# Antibody mutations at a helical surface of 4a-hydroxytetrahydrobiopterin dehydratase

The surface this antibody covers on 4a-hydroxytetrahydrobiopterin dehydratase is mostly helical, mixing lysines, acidic residues and hydrophobic side chains beside the N-terminal loop. All structures and binding changes here are computational predictions, not observations.

Target sequence: MPGATKLTTQQVATMIASRTPKWTQVGAAEKISRNFKFRNFNEAFGFMTRVALYAEKADHHPNWYNVYNKVDVELSTHDAGGVTEKDFSLAEKMDKIAETMGQ

Starting antibody variable domains: VH: QVQLVQSGAEVKKPGASVKVSCKASGYTFTDYRMHWVRQAPGQGLEWMGYIKPKSGDTKYNEKFRGKATMTSDTSASTAYMELSSLRSDDTAVYYCARFNDYIMGLDYWGQGTTVTVSS VL: DIVMTQSPSTLSASVGDRVTITCKASQDILDWLAWYQQKPGKAPKLLISDAFKLASGVPSRFSGSGSGTEFTLTISSLQPDDFATYFCQQQFLDPITFGQGTKLEIK

Predicted structure:
Amino acid sequence: MPGATKLTTQQVATMIASRTPKWTQVGAAEKISRNFKFRNFNEAFGFMTRVALYAEKADHHPNWYNVYNKVDVELSTHDAGGVTEKDFSLAEKMDKIAETMGQ
Amino acid sequence: QVQLVQSGAEVKKPGASVKVSCKASGYTFTDYRMHWVRQAPGQGLEWMGYIKPKSGDTKYNEKFRGKATMTSDTSASTAYMELSSLRSDDTAVYYCARFNDYIMGLDYWGQGTTVTVSS
Amino acid sequence: DIVMTQSPSTLSASVGDRVTITCKASQDILDWLAWYQQKPGKAPKLLISDAFKLASGVPSRFSGSGSGTEFTLTISSLQPDDFATYFCQQQFLDPITFGQGTKLEIK
């Protein structure tokens, strides 16, 4: 199985385009990021709690920041020193959850 | 190539205990949770819990708390489940199964260990 | 606990038939549902995860759909190898729970 291997800058760009087009590469494959905005705090927290259920099962957790209706997310894999397949899998799930909530 | 091989069938009397082993090969044992699932004769599947081999952390279905104890030996790539104070309704096939967190499913299962509890 | 209810409990069908098995969750589980196939005397085999994603090596005649509380497994053209018992499983909340199973028998 593919492990937590750091992707190249080009691989990250390709995966963003094909899998998570709303996300942005930060640095040279150091992180991917997306900022979410919801109607109110309850919706933002509801998004975060749903993501937390998945993240715990995946044993891969986001670096995120919440103020009121905003959730700013950065994903990377510490042990790999950058972005891996696990970051894209989590990003896809975050996108799917947000979509079900009207975003 | 991923393979989970379980210990053989056991016949026990009520009140005894049993320890089932599950030896993993073909992958990095510490990278995946190991789940345990039971199936009583003619019945469906029932989740018992899991262990994270890297940390030793466990999570139990509350129904089996105190009945089952899950451990692992990372040097032997082997997970264990011990059942204590056996009763006749503990008679079942017990499976270990690897949880694959890329696909979010139990993708490889052991062959099952039949535990029979009879007087 | 989230109760998973499958229907029918037993289904008789012929080779070539289109078969549909239903799984209902007692609460919203998003699309966090897996399907397994089990033949007599054998361990279960993962067929589908996330309600619709085919596991590696699973024939394309298998498909899954649904979200929320209702899910279906469809076999588009039944083959002899498909006679087995099928289980759904939710992964939304612990304890992980399975449906009671649907036995697919040759008619």

Numbering runs sequentially along each chain. Antibody residues are labelled heavy-chain or light-chain; unlabelled residues belong to the target. Each candidate modifies the running best, initially the starting antibody.

## Tyrosine in place of heavy-chain Asn100, tryptophan in place of light-chain Asp31

Problem: The asparagine makes no lasting target contact, while the aspartate forms salt bridges with Lys93 and Lys96. These mutations would impair recognition. True?

Solution: True, predicted recognition is impaired. The candidate cannot be placed reliably, so its contacts are unknown. Losing an acid beside lysines may hurt, but either mutation could be responsible.

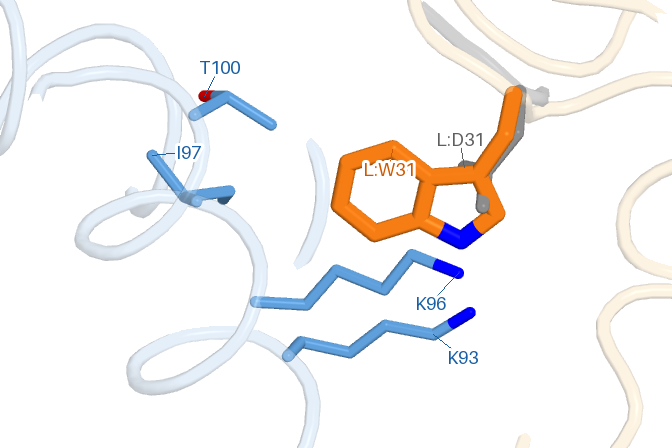
Tryptophan (orange) in place of light-chain Asp31 (gray), with target Lys93 and Lys96 (blue). These views use one predicted model apiece and draw its polar contacts as dashes; a bond that most other predictions lack is treated as absent in the text.

## Glutamate in place of light-chain Trp32

Problem: This CDR-L1 tryptophan rests against Leu53, Tyr54 and Lys93. Is the glutamate candidate worse at binding than the running best?

Solution: No, it is predicted to be better and becomes the running best. Glutamate lies against Lys93 and forms a salt bridge with it, while light-chain Asp50 loses its own. Light-chain Leu30 gains packing against Ile97, and light-chain Asp31 against Lys96. A polar side chain probably suits these lysine-rich surroundings better than a bulky ring.

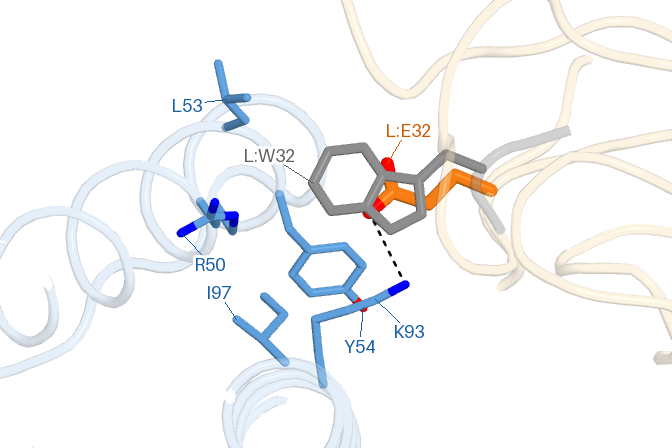
Glutamate in place of light-chain Trp32, with Leu53, Tyr54 and Lys93.

## Tryptophan in place of light-chain Gln91

Problem: This CDR-L3 glutamine touches Lys57. Does the antibody attach better with tryptophan?

Solution: No, it is predicted to attach less well. Tryptophan still touches Lys57, and both its backbone and that of light-chain Phe92 gain hydrogen bonds to the lysine. These contacts do not explain the decline, though crowding might.

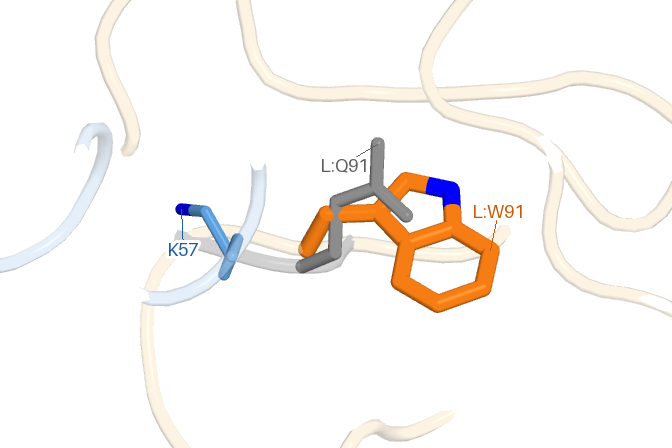
Tryptophan in place of light-chain Gln91, with Lys57.

## Tryptophan in place of both heavy-chain Asp31 and light-chain Ile96

Problem: The aspartate only grazes Met1, and the isoleucine has no persistent target contact. These mutations would impair recognition. True?

Solution: Not true; predicted recognition improves, and both are carried forward. Heavy-chain Trp31 lies against Met1 and Pro2, while light-chain Trp96 and heavy-chain Phe99 now meet Lys57. The rings plausibly bury the nonpolar N-terminal side chains and the lysine's hydrocarbon stem, although neither mutation is tested alone.

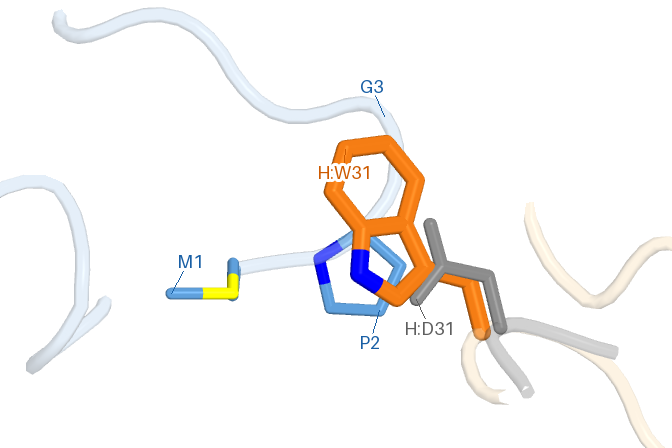
Tryptophan in place of heavy-chain Asp31, with Met1, Pro2 and Gly3.

## Isoleucine in place of heavy-chain Trp31, tyrosine in place of heavy-chain Arg33

Problem: In CDR-H1, the tryptophan covers Met1 and Pro2. The arginine touches Lys57 and hydrogen-bonds to the backbone of Glu56 and Lys57. Is this candidate worse at binding than the running best?

Solution: Yes, its modelled binding is worse. Isoleucine reaches only Met1. Tyrosine keeps the Glu56 bond and touches and hydrogen-bonds to Asp59, which loses its salt bridge with heavy-chain Lys52. Reduced N-terminal coverage or the rearranged polar contacts could be responsible.

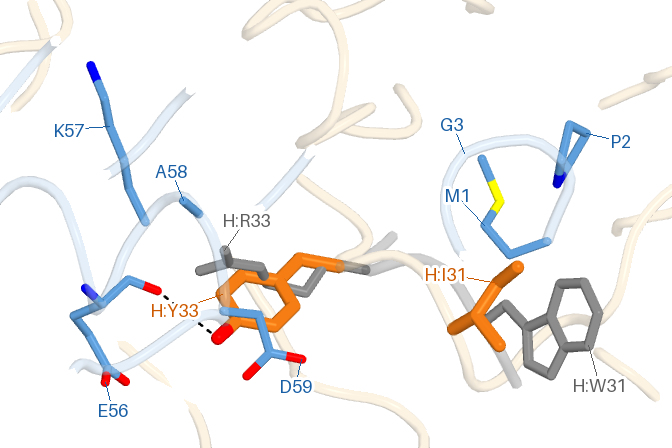
Isoleucine in place of heavy-chain Trp31 and tyrosine in place of heavy-chain Arg33, with Met1, Glu56 and Asp59.

## Arginine in place of heavy-chain Met104, phenylalanine in place of light-chain Gln91

Problem: The methionine nestles against Tyr54, Lys57 and Ala58. The glutamine touches Lys57 and hydrogen-bonds to it through its own backbone. Does this candidate attach better?

Solution: No, predicted attachment is far weaker, with no dependable bound arrangement. Positive charge near Lys57 and a crowding ring are both possible causes.

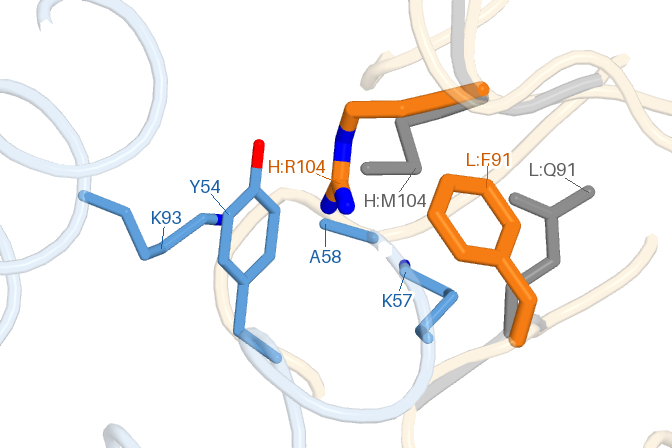
Arginine in place of heavy-chain Met104 and phenylalanine in place of light-chain Gln91, overlaid on the earlier design's pose, with Tyr54, Lys57 and Ala58.

## Valine in place of heavy-chain Met104

Problem: Here only the CDR-H3 methionine contacting Tyr54, Lys57 and Ala58 changes. Valine would impair recognition. True?

Solution: True, computed recognition is greatly impaired, and the new contacts are uncertain. Hydrophobicity alone seems insufficient: short, branched valine probably cannot fill the space that flexible methionine does.

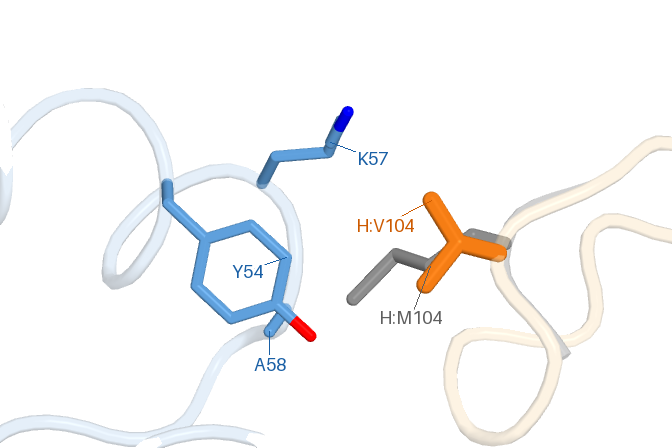
Valine in place of heavy-chain Met104, with Tyr54, Lys57 and Ala58.

## Methionine in place of heavy-chain Tyr102, asparagine in place of light-chain Gln91

Problem: The tyrosine leans on Glu85, and the glutamine meets Lys57 through packing and a backbone hydrogen bond. Is this candidate worse at binding than the running best?

Solution: No, it is predicted to be better, and both mutations are kept. Methionine contacts Pro2, Gly3, Glu85 and Lys86. Asparagine retains glutamine's contacts and adds a hydrogen bond to Lys57. A flexible fit between loop and helix, a better-placed amide, or both may account for the gain.

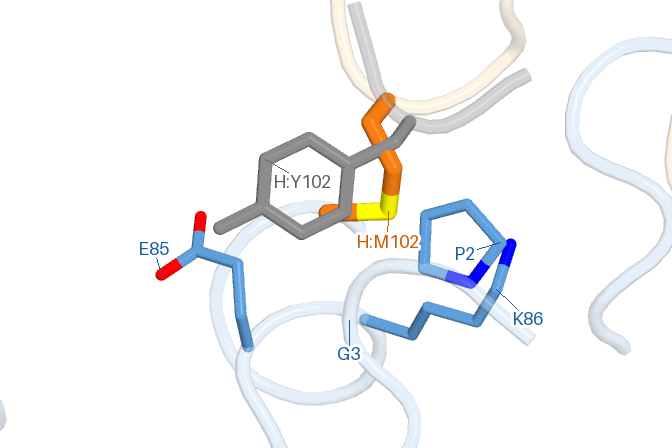
Methionine in place of heavy-chain Tyr102, with Pro2, Gly3, Glu85 and Lys86.

## Tyrosine in place of heavy-chain Phe99

Problem: This CDR-H3 phenylalanine presses against Lys57. Does adding a hydroxyl make the antibody attach better?

Solution: No, it is expected to attach far less well. Tyrosine only brushes Lys57, and light-chain Asn91 and light-chain Trp96 lose their packing against it. The hydroxyl seemingly disrupts a snug enclosure around the lysine.

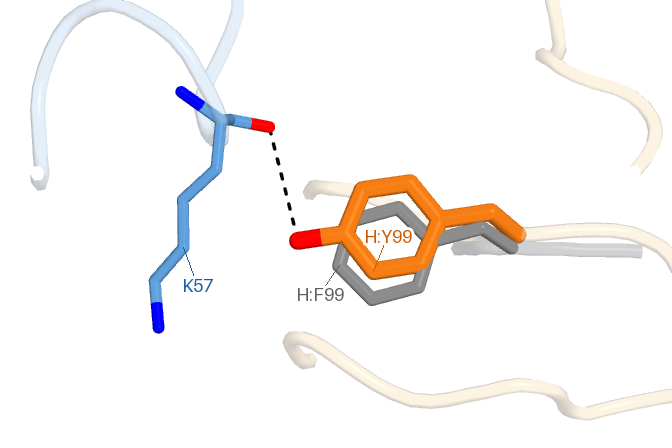
Tyrosine in place of heavy-chain Phe99, with Lys57.

## Tyrosine in place of heavy-chain Arg33, methionine in place of heavy-chain Phe99

Problem: The arginine hydrogen-bonds to the Glu56 backbone, and the phenylalanine flanks Lys57. These mutations would impair recognition. True?

Solution: True, predicted recognition falls sharply. Without a trustworthy model of the complex, contacts offer no explanation, and the effects of losing the charge and the ring cannot be separated.

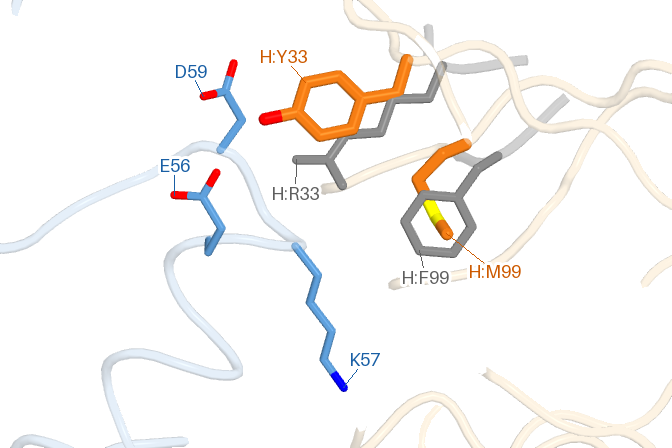
Tyrosine in place of heavy-chain Arg33 and methionine in place of heavy-chain Phe99, with Glu56, Lys57 and Asp59.

## Lysine in place of heavy-chain Arg33, phenylalanine in place of heavy-chain Asp101

Problem: The arginine bonds to the Glu56 backbone. The aspartate touches Ala58 and forms a salt bridge with Lys86. Is this candidate worse at binding than the running best?

Solution: Yes, it is computed to be far worse. Lysine keeps the Glu56 bond, phenylalanine touches Pro2, Ala58 and Lys86, and light-chain Asp50 regains its Lys93 bridge. The added packing may not repay the lost charge pairing with Lys86, though the lysine mutation could also contribute.

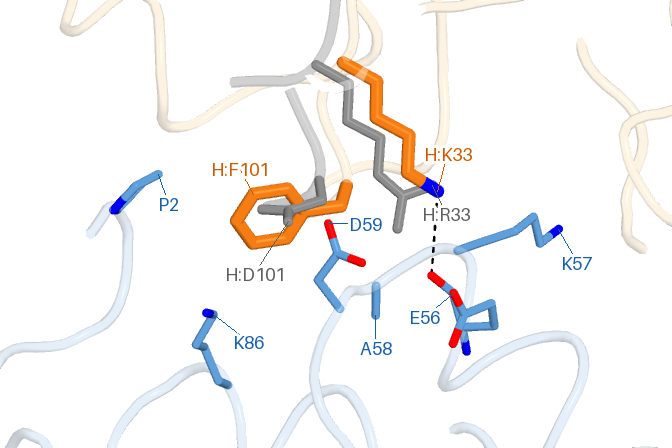
Lysine in place of heavy-chain Arg33 and phenylalanine in place of heavy-chain Asp101, with Glu56, Ala58 and Lys86.

## Glutamine in place of light-chain Glu32

Problem: The glutamate now forms salt bridges with Lys57 and Lys93, lying against the latter. Does the antibody attach better with neutral glutamine?

Solution: No, predicted attachment is about as before, and glutamate stays. Glutamine hydrogen-bonds to Lys57, light-chain Asp50 pairs with Lys93, and light-chain Leu30 meets Arg50, while heavy-chain Met102 loses Pro2 and Lys86. The charge appears dispensable, perhaps because another acid takes over at Lys93.

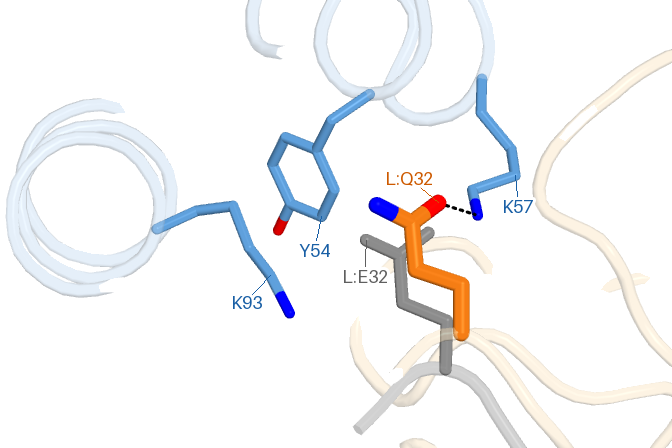
Glutamine in place of light-chain Glu32, with Tyr54, Lys57 and Lys93.

## Proline in place of heavy-chain Lys52

Problem: This CDR-H2 lysine forms salt bridges with Glu56 and Asp59. Proline would impair recognition. True?

Solution: True, modelled recognition is impaired. Proline makes no stable target contact. Heavy-chain Arg33 picks up a bridge to Asp59, but apparently cannot make up for the missing positive charge at this acidic patch.

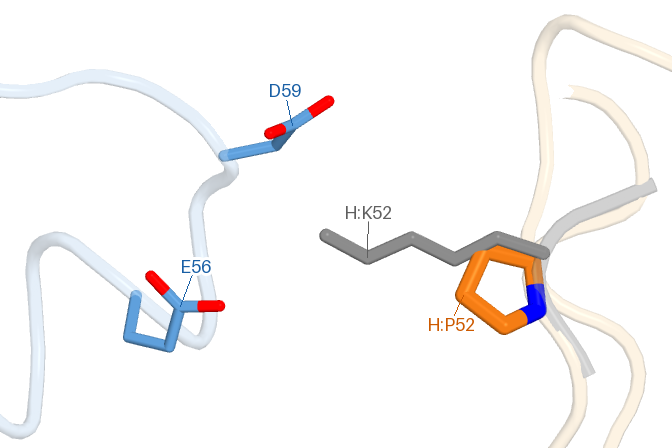
Proline in place of heavy-chain Lys52, with Glu56 and Asp59.

## Asparagine in place of heavy-chain Arg33

Problem: The arginine donates a hydrogen bond to the Glu56 backbone. Is the asparagine candidate worse at binding than the running best?

Solution: Yes, predicted binding is far worse. Asparagine makes no sustained target contact, heavy-chain Phe99 and light-chain Asn91 stop packing against Lys57, and heavy-chain Met102 leaves Pro2. Asparagine is probably too short to anchor this region, loosening its neighbours.

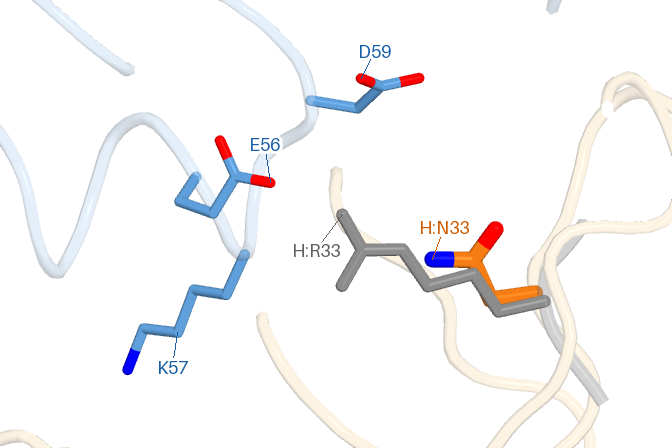
Asparagine in place of heavy-chain Arg33, with Glu56, Lys57 and Asp59.

## Lysine in place of heavy-chain Arg33, tyrosine in place of heavy-chain Met102

Problem: The arginine holds the Glu56 backbone, and the methionine spans Pro2, Gly3, Glu85 and Lys86. Does this candidate attach better?

Solution: No, it is expected to attach less well. Lysine bonds to the backbone of Glu56 and Lys57, tyrosine touches Met1, Gly3 and Lys86, and the heavy-chain Asp101 backbone gains a hydrogen bond to Lys86. These contacts neither explain the decline nor single out a mutation.

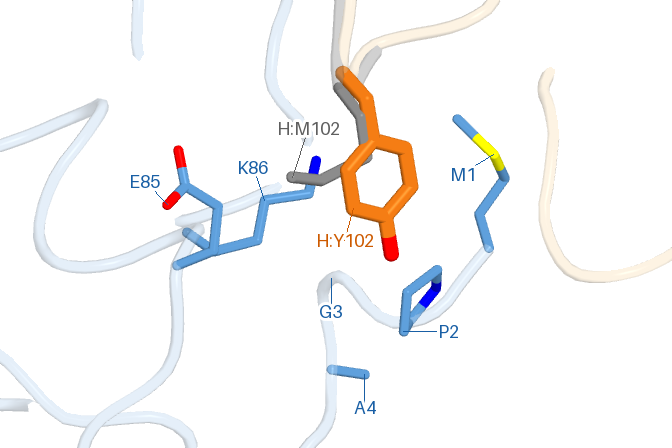
Tyrosine in place of heavy-chain Met102, with Met1, Gly3 and Lys86.

## What this target wants from a binder

The overall best has tryptophan in place of heavy-chain Asp31, methionine in place of heavy-chain Tyr102, glutamate in place of light-chain Trp32, asparagine in place of light-chain Gln91 and tryptophan in place of light-chain Ile96. It is predicted to bind far better than the start, with moderate confidence in its modelled interface.

Its sequence: VH: QVQLVQSGAEVKKPGASVKVSCKASGYTFTWYRMHWVRQAPGQGLEWMGYIKPKSGDTKYNEKFRGKATMTSDTSASTAYMELSSLRSDDTAVYYCARFNDMIMGLDYWGQGTTVTVSS VL: DIVMTQSPSTLSASVGDRVTITCKASQDILDELAWYQQKPGKAPKLLISDAFKLASGVPSRFSGSGSGTEFTLTISSLQPDDFATYFCQQNFLDPWTFGQGTKLEIK

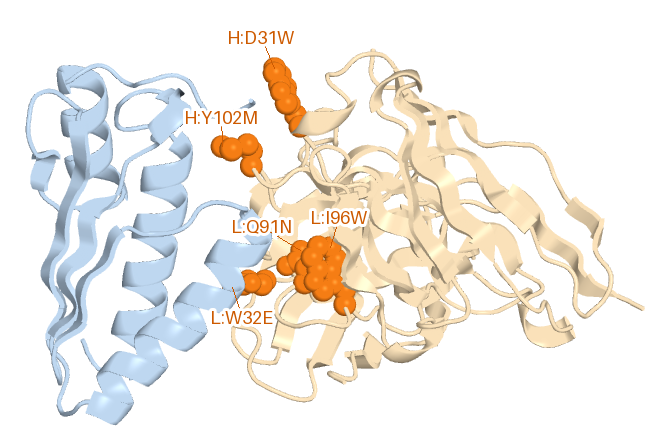
The whole final complex, with the target pale blue, the antibody pale orange and side chains differing from the start as orange spheres.

The predictions favor enclosing Lys57 with heavy-chain Phe99, flexible heavy-chain Met104, light-chain Trp96 and the small amide of light-chain Asn91. Nonpolar heavy-chain Trp31 and heavy-chain Met102 cover the N-terminal loop, though each arrives with a partner mutation. Light-chain Phe92 and light-chain Leu93, never varied, cover Leu53.

Around this core, they favor complementary polar groups: heavy-chain Arg33 reaching the Glu56 backbone, heavy-chain Lys52 facing Glu56 and Asp59, heavy-chain Asp101 facing Lys86, and light-chain Asp31 facing Lys93 and Lys96. Light-chain position 32 accepts glutamate or glutamine.

They disfavor large rings at light-chain positions 32 and 91, a hydroxyl on heavy-chain Phe99, short side chains at heavy-chain positions 33 and 104, and proline at heavy-chain position 52.